User: The target is the Clp protease adaptor protein ClpS from Bacteroidota: MNTPHIHIYAAVKPEEEHDVDVLTDVQQPWSLIVWNDEVNTFDWVIETLVDVCGHSEEQAEQCALMIHFKGKYAVKNGDYDTLKPMCDAITERGIGATVETVADK
The starting binder is this nanobody: EVQLVESGGGLVQPGGSLRLSCAASGFTFRYALMSWVRQAPGKGLEWVATINSRSNYIDYVDSVKGRFTISRDNAKKSLYLQMNSLRAEDTAVYYCARDGLGPGSIDYRGQGTLVTVSS

Structure prediction before any mutation:
């Protein structure tokens, strides 16, 4: 706690707990984030999401629209061991992707 | 190999109409976000209109709203631009393009089709 760098405010304390958000109590969900770029076309991204993530064409298009307009989008949630190979397959195709915890969003 | 081939341009009087077509090949057309862009003599490229794969997101530059209609036929891998109430300032070479994943990213490759609006 208190967080130290945001001071803490001396008068305020009690920290809490990590209890509710403690990693040992809940498997922390991960997200596969895909990022926009200036190189890849819309059709290539949709094809990649269908092939790698198993999305329907409609889901893949919705994801691509969100990446296009918002700069990035969480295209799939799951555990790290499931998402990491997908992330690697996407980046091997030249599209930017990361696997991040929900807390890192 | 990606190809985009525009057609339908020509000379027309102010107030007239033209319909432009674009035949696409070499990519999965039904997945693409497609645009028309134009380049007037001596000027840079101007975005004109965009249509998504399902034709349920469509947008136009303000100067053509109400006069131009973008459409597509995914079965024929074709993109269209119906241009009505043409004005001299619509004179340009018109290009069919695939939109990129990022904003402002446009992939055009055809020769374009010239539209001249003149008395």
């Amino acid at each position: 706690m208190n967080t130290p760098h945001i001071h803490i405010y001396a008068a305020v304390k009690p920290e809490e707990e990590h209890d509710v958000d403690v990693l040992t109590d809940v498997q922390q969900p991960w997200s596969l984030i895909v990022w926009n770029d200036e190189v890849n076309t819309f059709d290539w991204v949709i094809e990649t999401l269908v092939d790698v993530c198993g999305h329907s064409e409609e889901q893949a298009e919705q994801c691509a629209l969100m990446i296009h307009f918002k700069g990035k989008y969480a295209v799939k949630n799951g555990d790290y061991d499931t998402l990491k190979p997908m992330c690697d397959a996407i980046t091997e195709r030249g599209i930017g992707a990361t696997v991040e915890t929900v807390a890192d969003k | 190999e990606v190809q985009l081939v525009e057609s339908g341009g020509g000379l027309v009087q102010p107030g007239g109409s033209l319909r432009l077509s674009c035949a696409a090949s070499g990519f999965t057309f039904r997945y693409a976000l497609m645009s028309w862009v134009r380049q007037a003599p001596g000027k840079g490229l101007e975005w004109v209109a965009t249509i998504n794969s399902r034709s349920n997101y469509i947008d136009y530059v303000d100067s053509v709203k109400g006069r131009f209609t973008i459409s597509r036929d995914n079965a024929k891998k074709s993109l269209y631009l119906q241009m009505n109430s043409l004005r001299a300032e619509d004179t340009a070479v018109y290009y069919c393009a695939r939109d990129g994943l990022g904003p402002g990213s446009i992939d055009y490759r055809g020769q374009g089709t010239l539209v001249t609006v003149s008395s």
Where do they meet?

Model: The site comprises a target loop, N36 to T41, and adjoining helices that carry acidic residues (D43, E47, E57, E61) and hydrophobic ones (F42, V45, I46, I67). Numbering is sequential along each chain, not by an antibody scheme. All structures and binding effects here are computed, and none has been tested experimentally.

User: The first trial is G100K in CDR3, where the glycine backbone hydrogen-bonds to target H68. Does binding get worse or better?

Model: Better, the prediction says. The lysine lies against target E38, V39 and N40, and the H68 bond passes to binder G102. A long, positive side chain plausibly suits this acidic loop. The variant becomes the parent, the best design so far, on which new trials build.

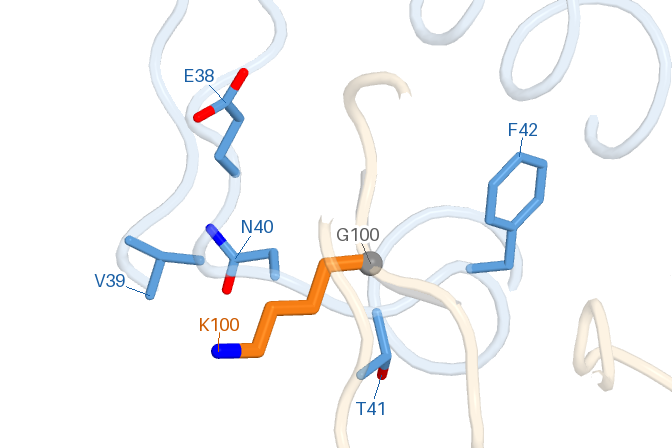
G100K beside target E38, V39 and N40, with the old residue gray, the new one orange and the target blue. These views use one predicted model apiece and draw its polar contacts as dashes; a bond that most other predictions lack is treated as absent in the text.

User: Binder Y57 rests on target F69, and binder P103 on target H68. How's binding affected by Y57L/P103Q?

Model: Very negatively, by prediction. No reliable pose emerges, so there are no new contacts to read. Losing the aromatic ring or the proline's rigidity could be responsible.

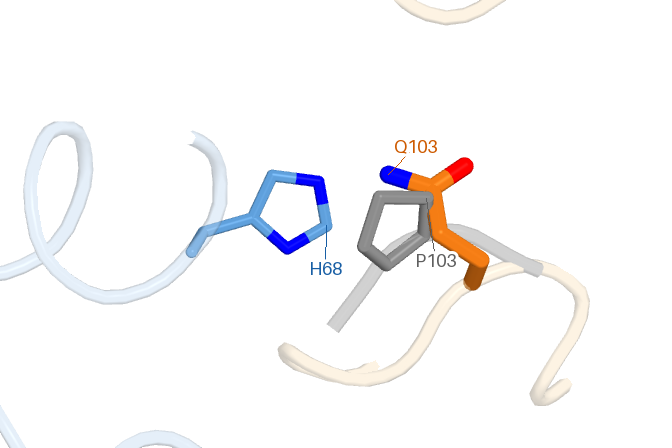
P103Q beside target H68.

User: Binder A32 only grazes target F42 and D43, and binder G104 has no steady contact. Is A32S/G104T a better binder than the parent?

Model: No, it's predicted to be poorer. The serine grazes the same residues, and the threonine just reaches target E38. These contacts don't explain the drop.

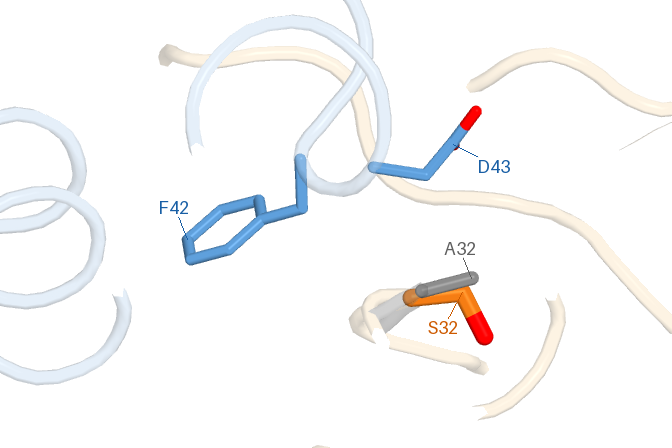
A32S near target F42 and D43.

User: Binder K100 lies along target E38 to N40, and the backbone of binder G102 bonds to target H68. Is K100D/G102L likely to be harmful?

Model: Yes, it's expected to be very harmful, and the complex can't be modelled with confidence. Aspartate may be repelled by the acidic loop, and leucine may crowd the CDR3 turn, but their effects can't be separated.

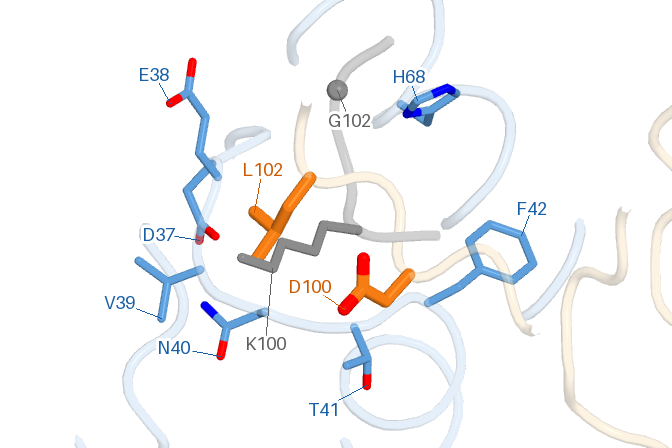
K100D/G102L with target D37 to F42 and H68.

User: In CDR1, Y31 covers target D43, I46, E47 and E57, and hydrogen-bonds to E57. Does Y31L make binding worse or better?

Model: Most likely neither, as modelled. Leucine touches the same four residues without the hydrogen bond. Binder T28 gains a bond to target E47, which may help offset that and other losses. The parent keeps tyrosine.

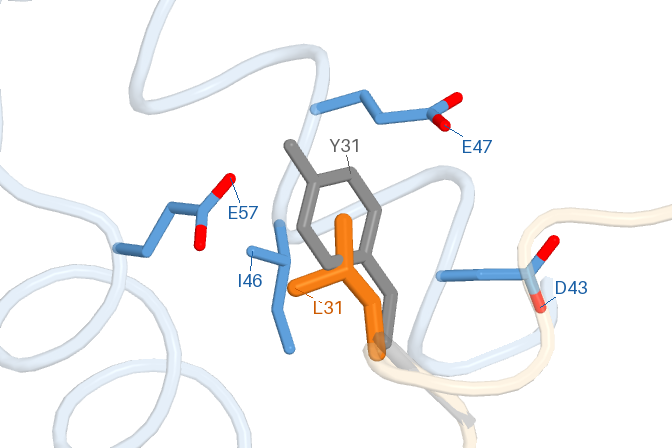
Y31L against target D43, I46, E47 and E57, with the parent laid onto the new pose.

User: Binder L33 touches target F42 and H68. Binder L101 sits among target N36, F42, V45 and I67, with backbone bonds to E38 and N40. How's binding affected by L33Q/L101R?

Model: Negatively, by a large predicted margin, with no dependable pose. Both substitutions put polar groups against a largely hydrophobic surface, a likely cause, though either could dominate.

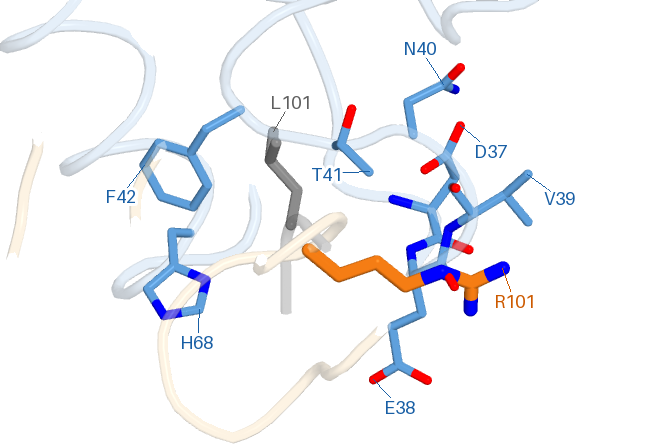
L101R laid onto the parent's pose, near target D37 to F42 and H68.

User: K100G/G102I removes the lysine lying on target E38 to N40 and replaces the glycine bonded to target H68. Does it bind better than the parent?

Model: No, it's computed to be the poorer binder. The pose shifts, with the isoleucine meeting target N36, D37 and E38 and the restored glycine making only glancing contact. This fits the earlier benefit of lysine, though isoleucine may contribute to the loss.

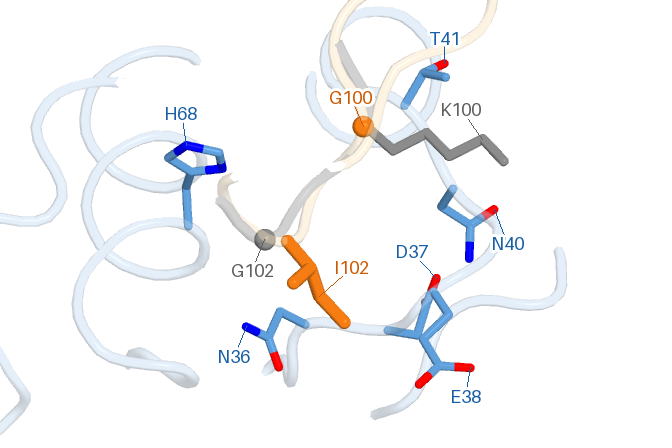
K100G/G102I near target N36, D37, E38 and N40, with the parent laid onto the new pose.

User: Binder D99 pairs backbones with target F42, and binder L101 occupies the pocket of target N36, F42, V45 and I67. Is D99E/L101I likely to hurt?

Model: No, it's predicted to help. Glutamate keeps the backbone bond, while isoleucine keeps the pocket contacts and adds packing against target N40, A64 and H68. A fuller pocket is a plausible reason, although neither substitution is tested alone. Both pass into the new parent.

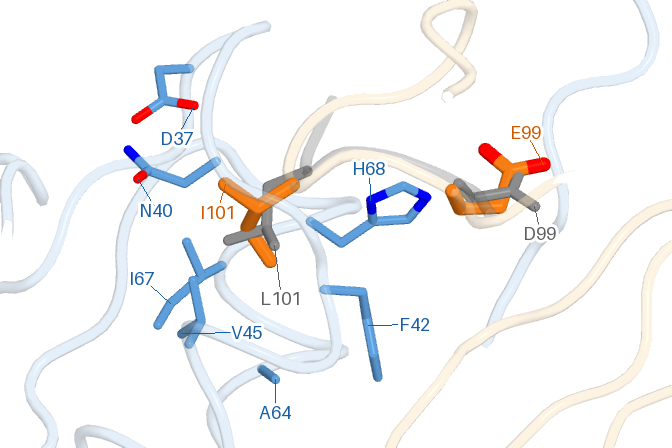
D99E/L101I with target N40, F42, V45, A64, I67 and H68.

User: In this parent, binder Y31 still covers target D43, I46, E47 and E57 and bonds to E57. Is binding worse or better with Y31L now?

Model: Worse, according to the prediction. Leucine again keeps the packing and loses the hydrogen bond, but this time binder T28 gains no bond, which may explain the difference. A substitution tolerated in one parent can be costly in another.

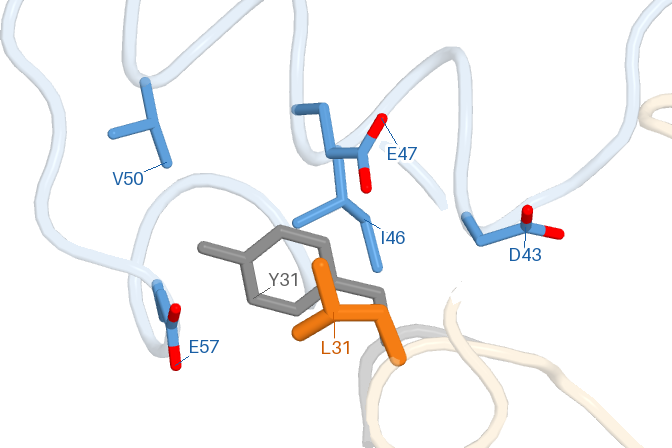
Y31L against target D43, I46, E47 and E57.

User: Binder G102 bonds to target H68 through its backbone, and binder P103 leans on the same histidine. How's binding affected by G102P/P103A?

Model: Very negatively, as computed. The new proline touches target N36 to E38 and the alanine holds H68, but binder K100 loses its packing against target E38 and V39. Moving the proline probably distorts the turn that positions the lysine.

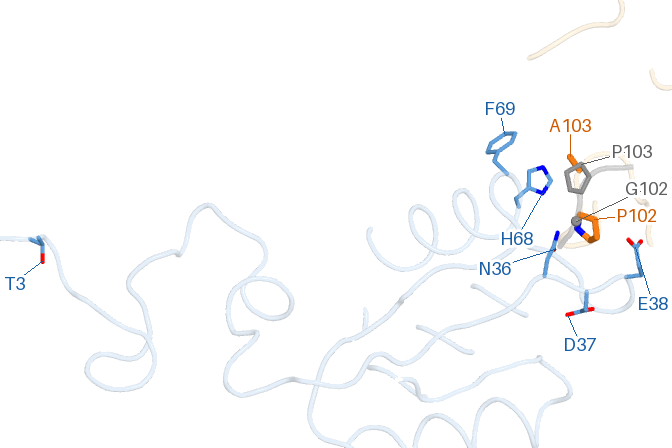
G102P/P103A with target N36, D37, E38 and H68.

User: Binder Y57 has no stable contact in this parent, while binder R98 touches target T41 and forms a salt bridge with D43. Is Y57N/R98K the better binder?

Model: No, the two are predicted to be on par, and the parent stays. Lysine keeps both interactions, suggesting that either positive side chain can serve. The asparagine only brushes target Y9.

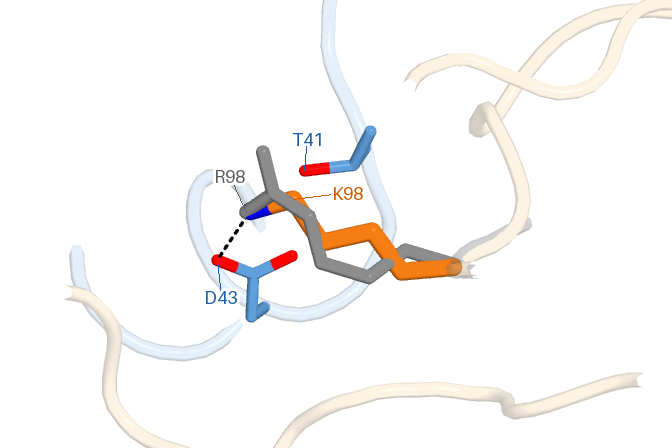
R98K beside target T41 and D43, with the parent laid onto the new pose.

User: Binder S105 sits against target E38. Is S105H likely to be harmful?

Model: No, it's expected to be neutral. Histidine touches the same glutamate and apparently adds nothing useful, so serine stays.

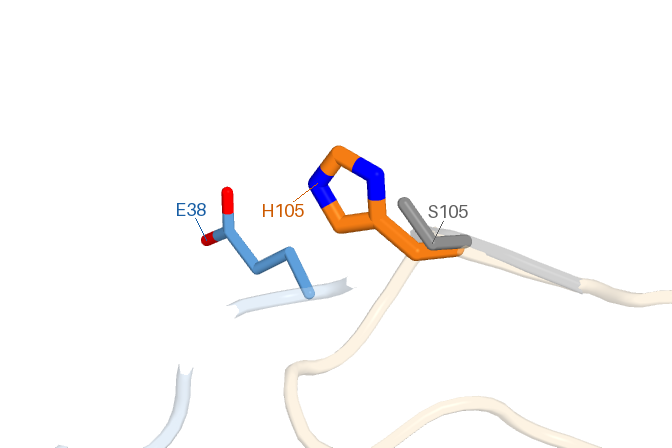
S105H beside target E38.

User: Binder F27 now makes only faint contact with target D43. Does binding get worse or better with F27H?

Model: Worse, as modelled. Histidine finds no lasting contact, and the pose moves. So faint a contact hardly explains the loss; phenylalanine may instead support the shape of CDR1.

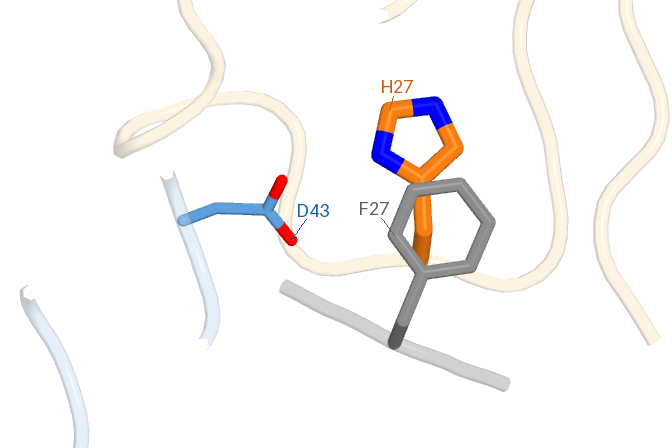
F27H near target D43.

User: Y31R replaces the ring that spans target D43, I46, E47 and E57 and bonds to E57. How's binding affected?

Model: Negatively, and the predicted loss is large. Arginine forms salt bridges with target D43 and E57 but no longer packs against E47 or E57. Together with the leucine trials, this suggests that tyrosine's broad ring and hydroxyl fit here better than a complementary charge does.

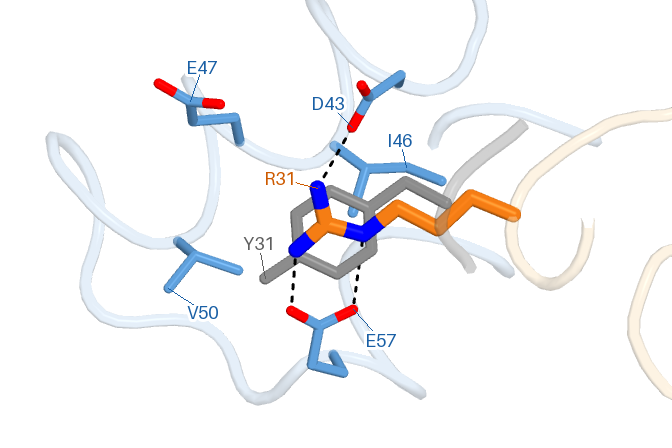
Y31R against target D43, I46, E47 and E57.

User: In CDR2, S53 touches target E61 and bonds to it through the backbone. Is S53R a better binder than the parent?

Model: No, they're computed to be about equal, so it isn't kept. Arginine makes salt bridges with target E57 and E61, but binder R54 loses its own to E61. The gain and loss may cancel.

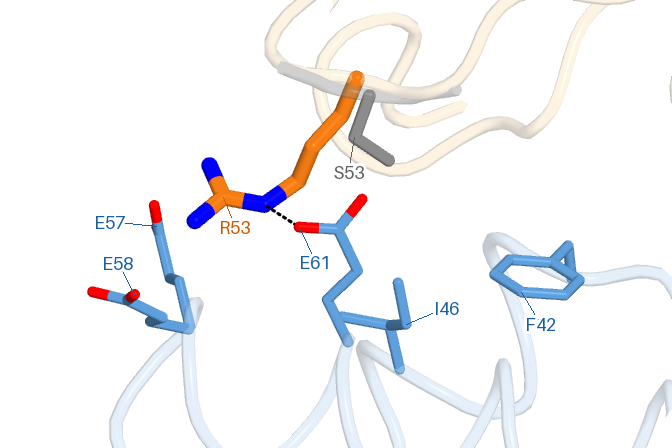
S53R with target E57, E58 and E61.

User: Binder A32 rests on target D43, and binder R98 pairs with that aspartate and touches target T41. Is A32Y/R98T likely to harm binding?

Model: Yes, severe harm is predicted, and no trustworthy pose is found. Tyrosine may be too bulky for the alanine's space, and threonine can't form the salt bridge. Either could account for it.

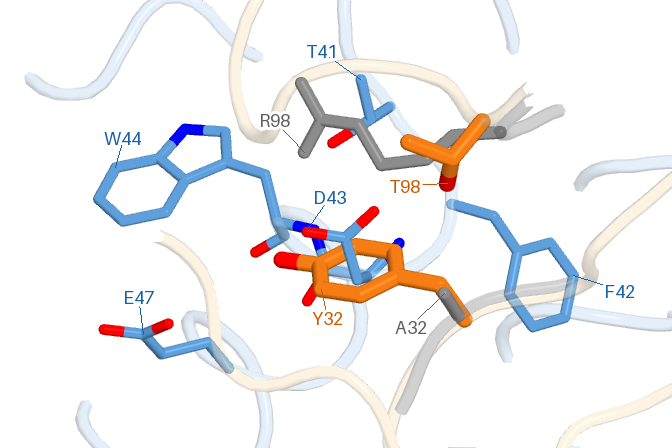
A32Y/R98T laid onto the parent's pose, near target T41 to W44.

User: Binder S53 contacts target E61, including a backbone bond, while binder N56 has no steady partner. Is binding worse or better with S53G/N56S?

Model: Better, by prediction. Glycine keeps the backbone bond, the new serine skims target E61, and binder R54 gains packing and a backbone bond there. Smaller residues may let CDR2 settle around the glutamate, though the credit belongs to the pair. This becomes the parent.

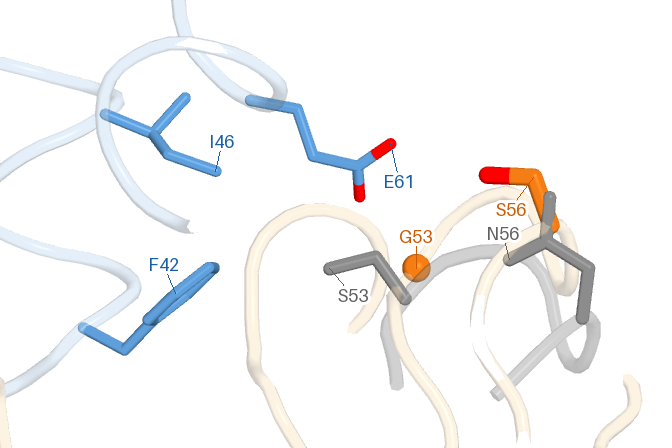
S53G/N56S with target F42, I46 and E61.

User: Binder Y57 now touches target L65 and F69, and binder I101 fills the pocket lined by target F42, V45, A64 and I67. How's binding affected by Y57F/I101L?

Model: Negatively, the modelling suggests. Phenylalanine keeps target F69 but loses L65, and leucine gives up packing against target N40, F42 and A64. That fits a pocket preferring isoleucine's shape, but the missing tyrosine hydroxyl could also matter.

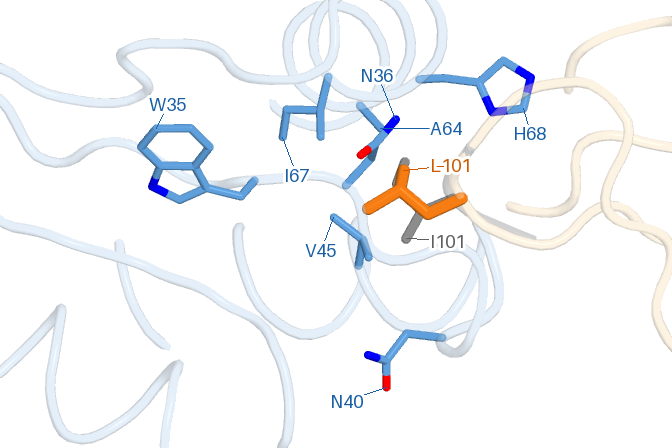
I101L among target N36, N40, V45, A64, I67 and H68.

User: Binder D107 has no consistent contact with the target. Is D107A likely to be harmful?

Model: No, it's predicted to be beneficial, and it is kept. Alanine scarcely reaches target T41, while binder I101 and G102 trade backbone partners, now bonding to target H68 and D37 respectively. Direct contact explains little; removing a negative charge near an acidic surface may be what helps.

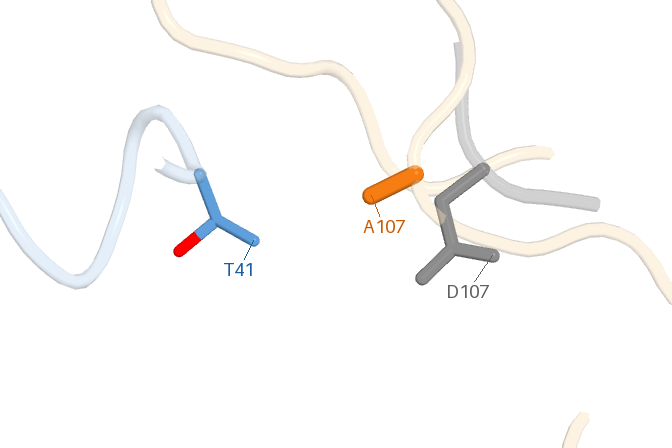
D107A near target T41.

User: Which design is best overall?

Model: The one carrying S53G/N56S/D99E/G100K/L101I/D107A: EVQLVESGGGLVQPGGSLRLSCAASGFTFRYALMSWVRQAPGKGLEWVATINGRSSYIDYVDSVKGRFTISRDNAKKSLYLQMNSLRAEDTAVYYCAREKIGPGSIAYRGQGTLVTVSS
It is predicted to bind far better than the starting nanobody, and its interface is modelled with confidence.

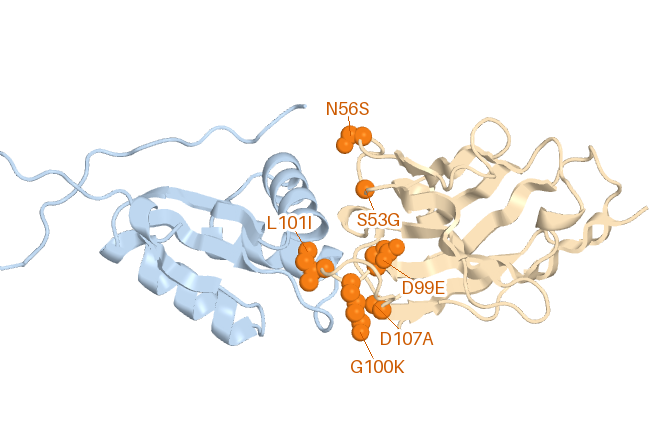
The final complex, with the target pale blue, the binder pale orange and the side chains that differ from the start as orange spheres.

User: What does this target want from a binder?

Model: The predictions favor a CDR3 that seats a branched hydrophobic residue, I101, among target F42, V45, A64 and I67, and lays a long, positive K100 along target E38 and V39. Backbone bonds from binder residues 99 to 102 secure this stretch, and the G102 and P103 turn seems best left intact. They also favor a positive residue at binder position 98, facing target D43, and alanine over aspartate at binder position 107.

In CDR1, the favored design keeps aromatic F27 and Y31, small A32 and hydrophobic L33, with R30 paired to target E57. Its CDR2 gathers around target E61, with small residues at binder positions 53 and 56, while binder Y57 rests on target F69.

The predictions argue against polar residues at binder positions 33 and 101, bulk at 32 or 102, and an acid at 100, although those warnings come from paired substitutions. Extra positive charge isn't enough on this acidic site: arginine forms new salt bridges at binder positions 31 and 53, yet predicted binding falls sharply at the first and stays level at the second.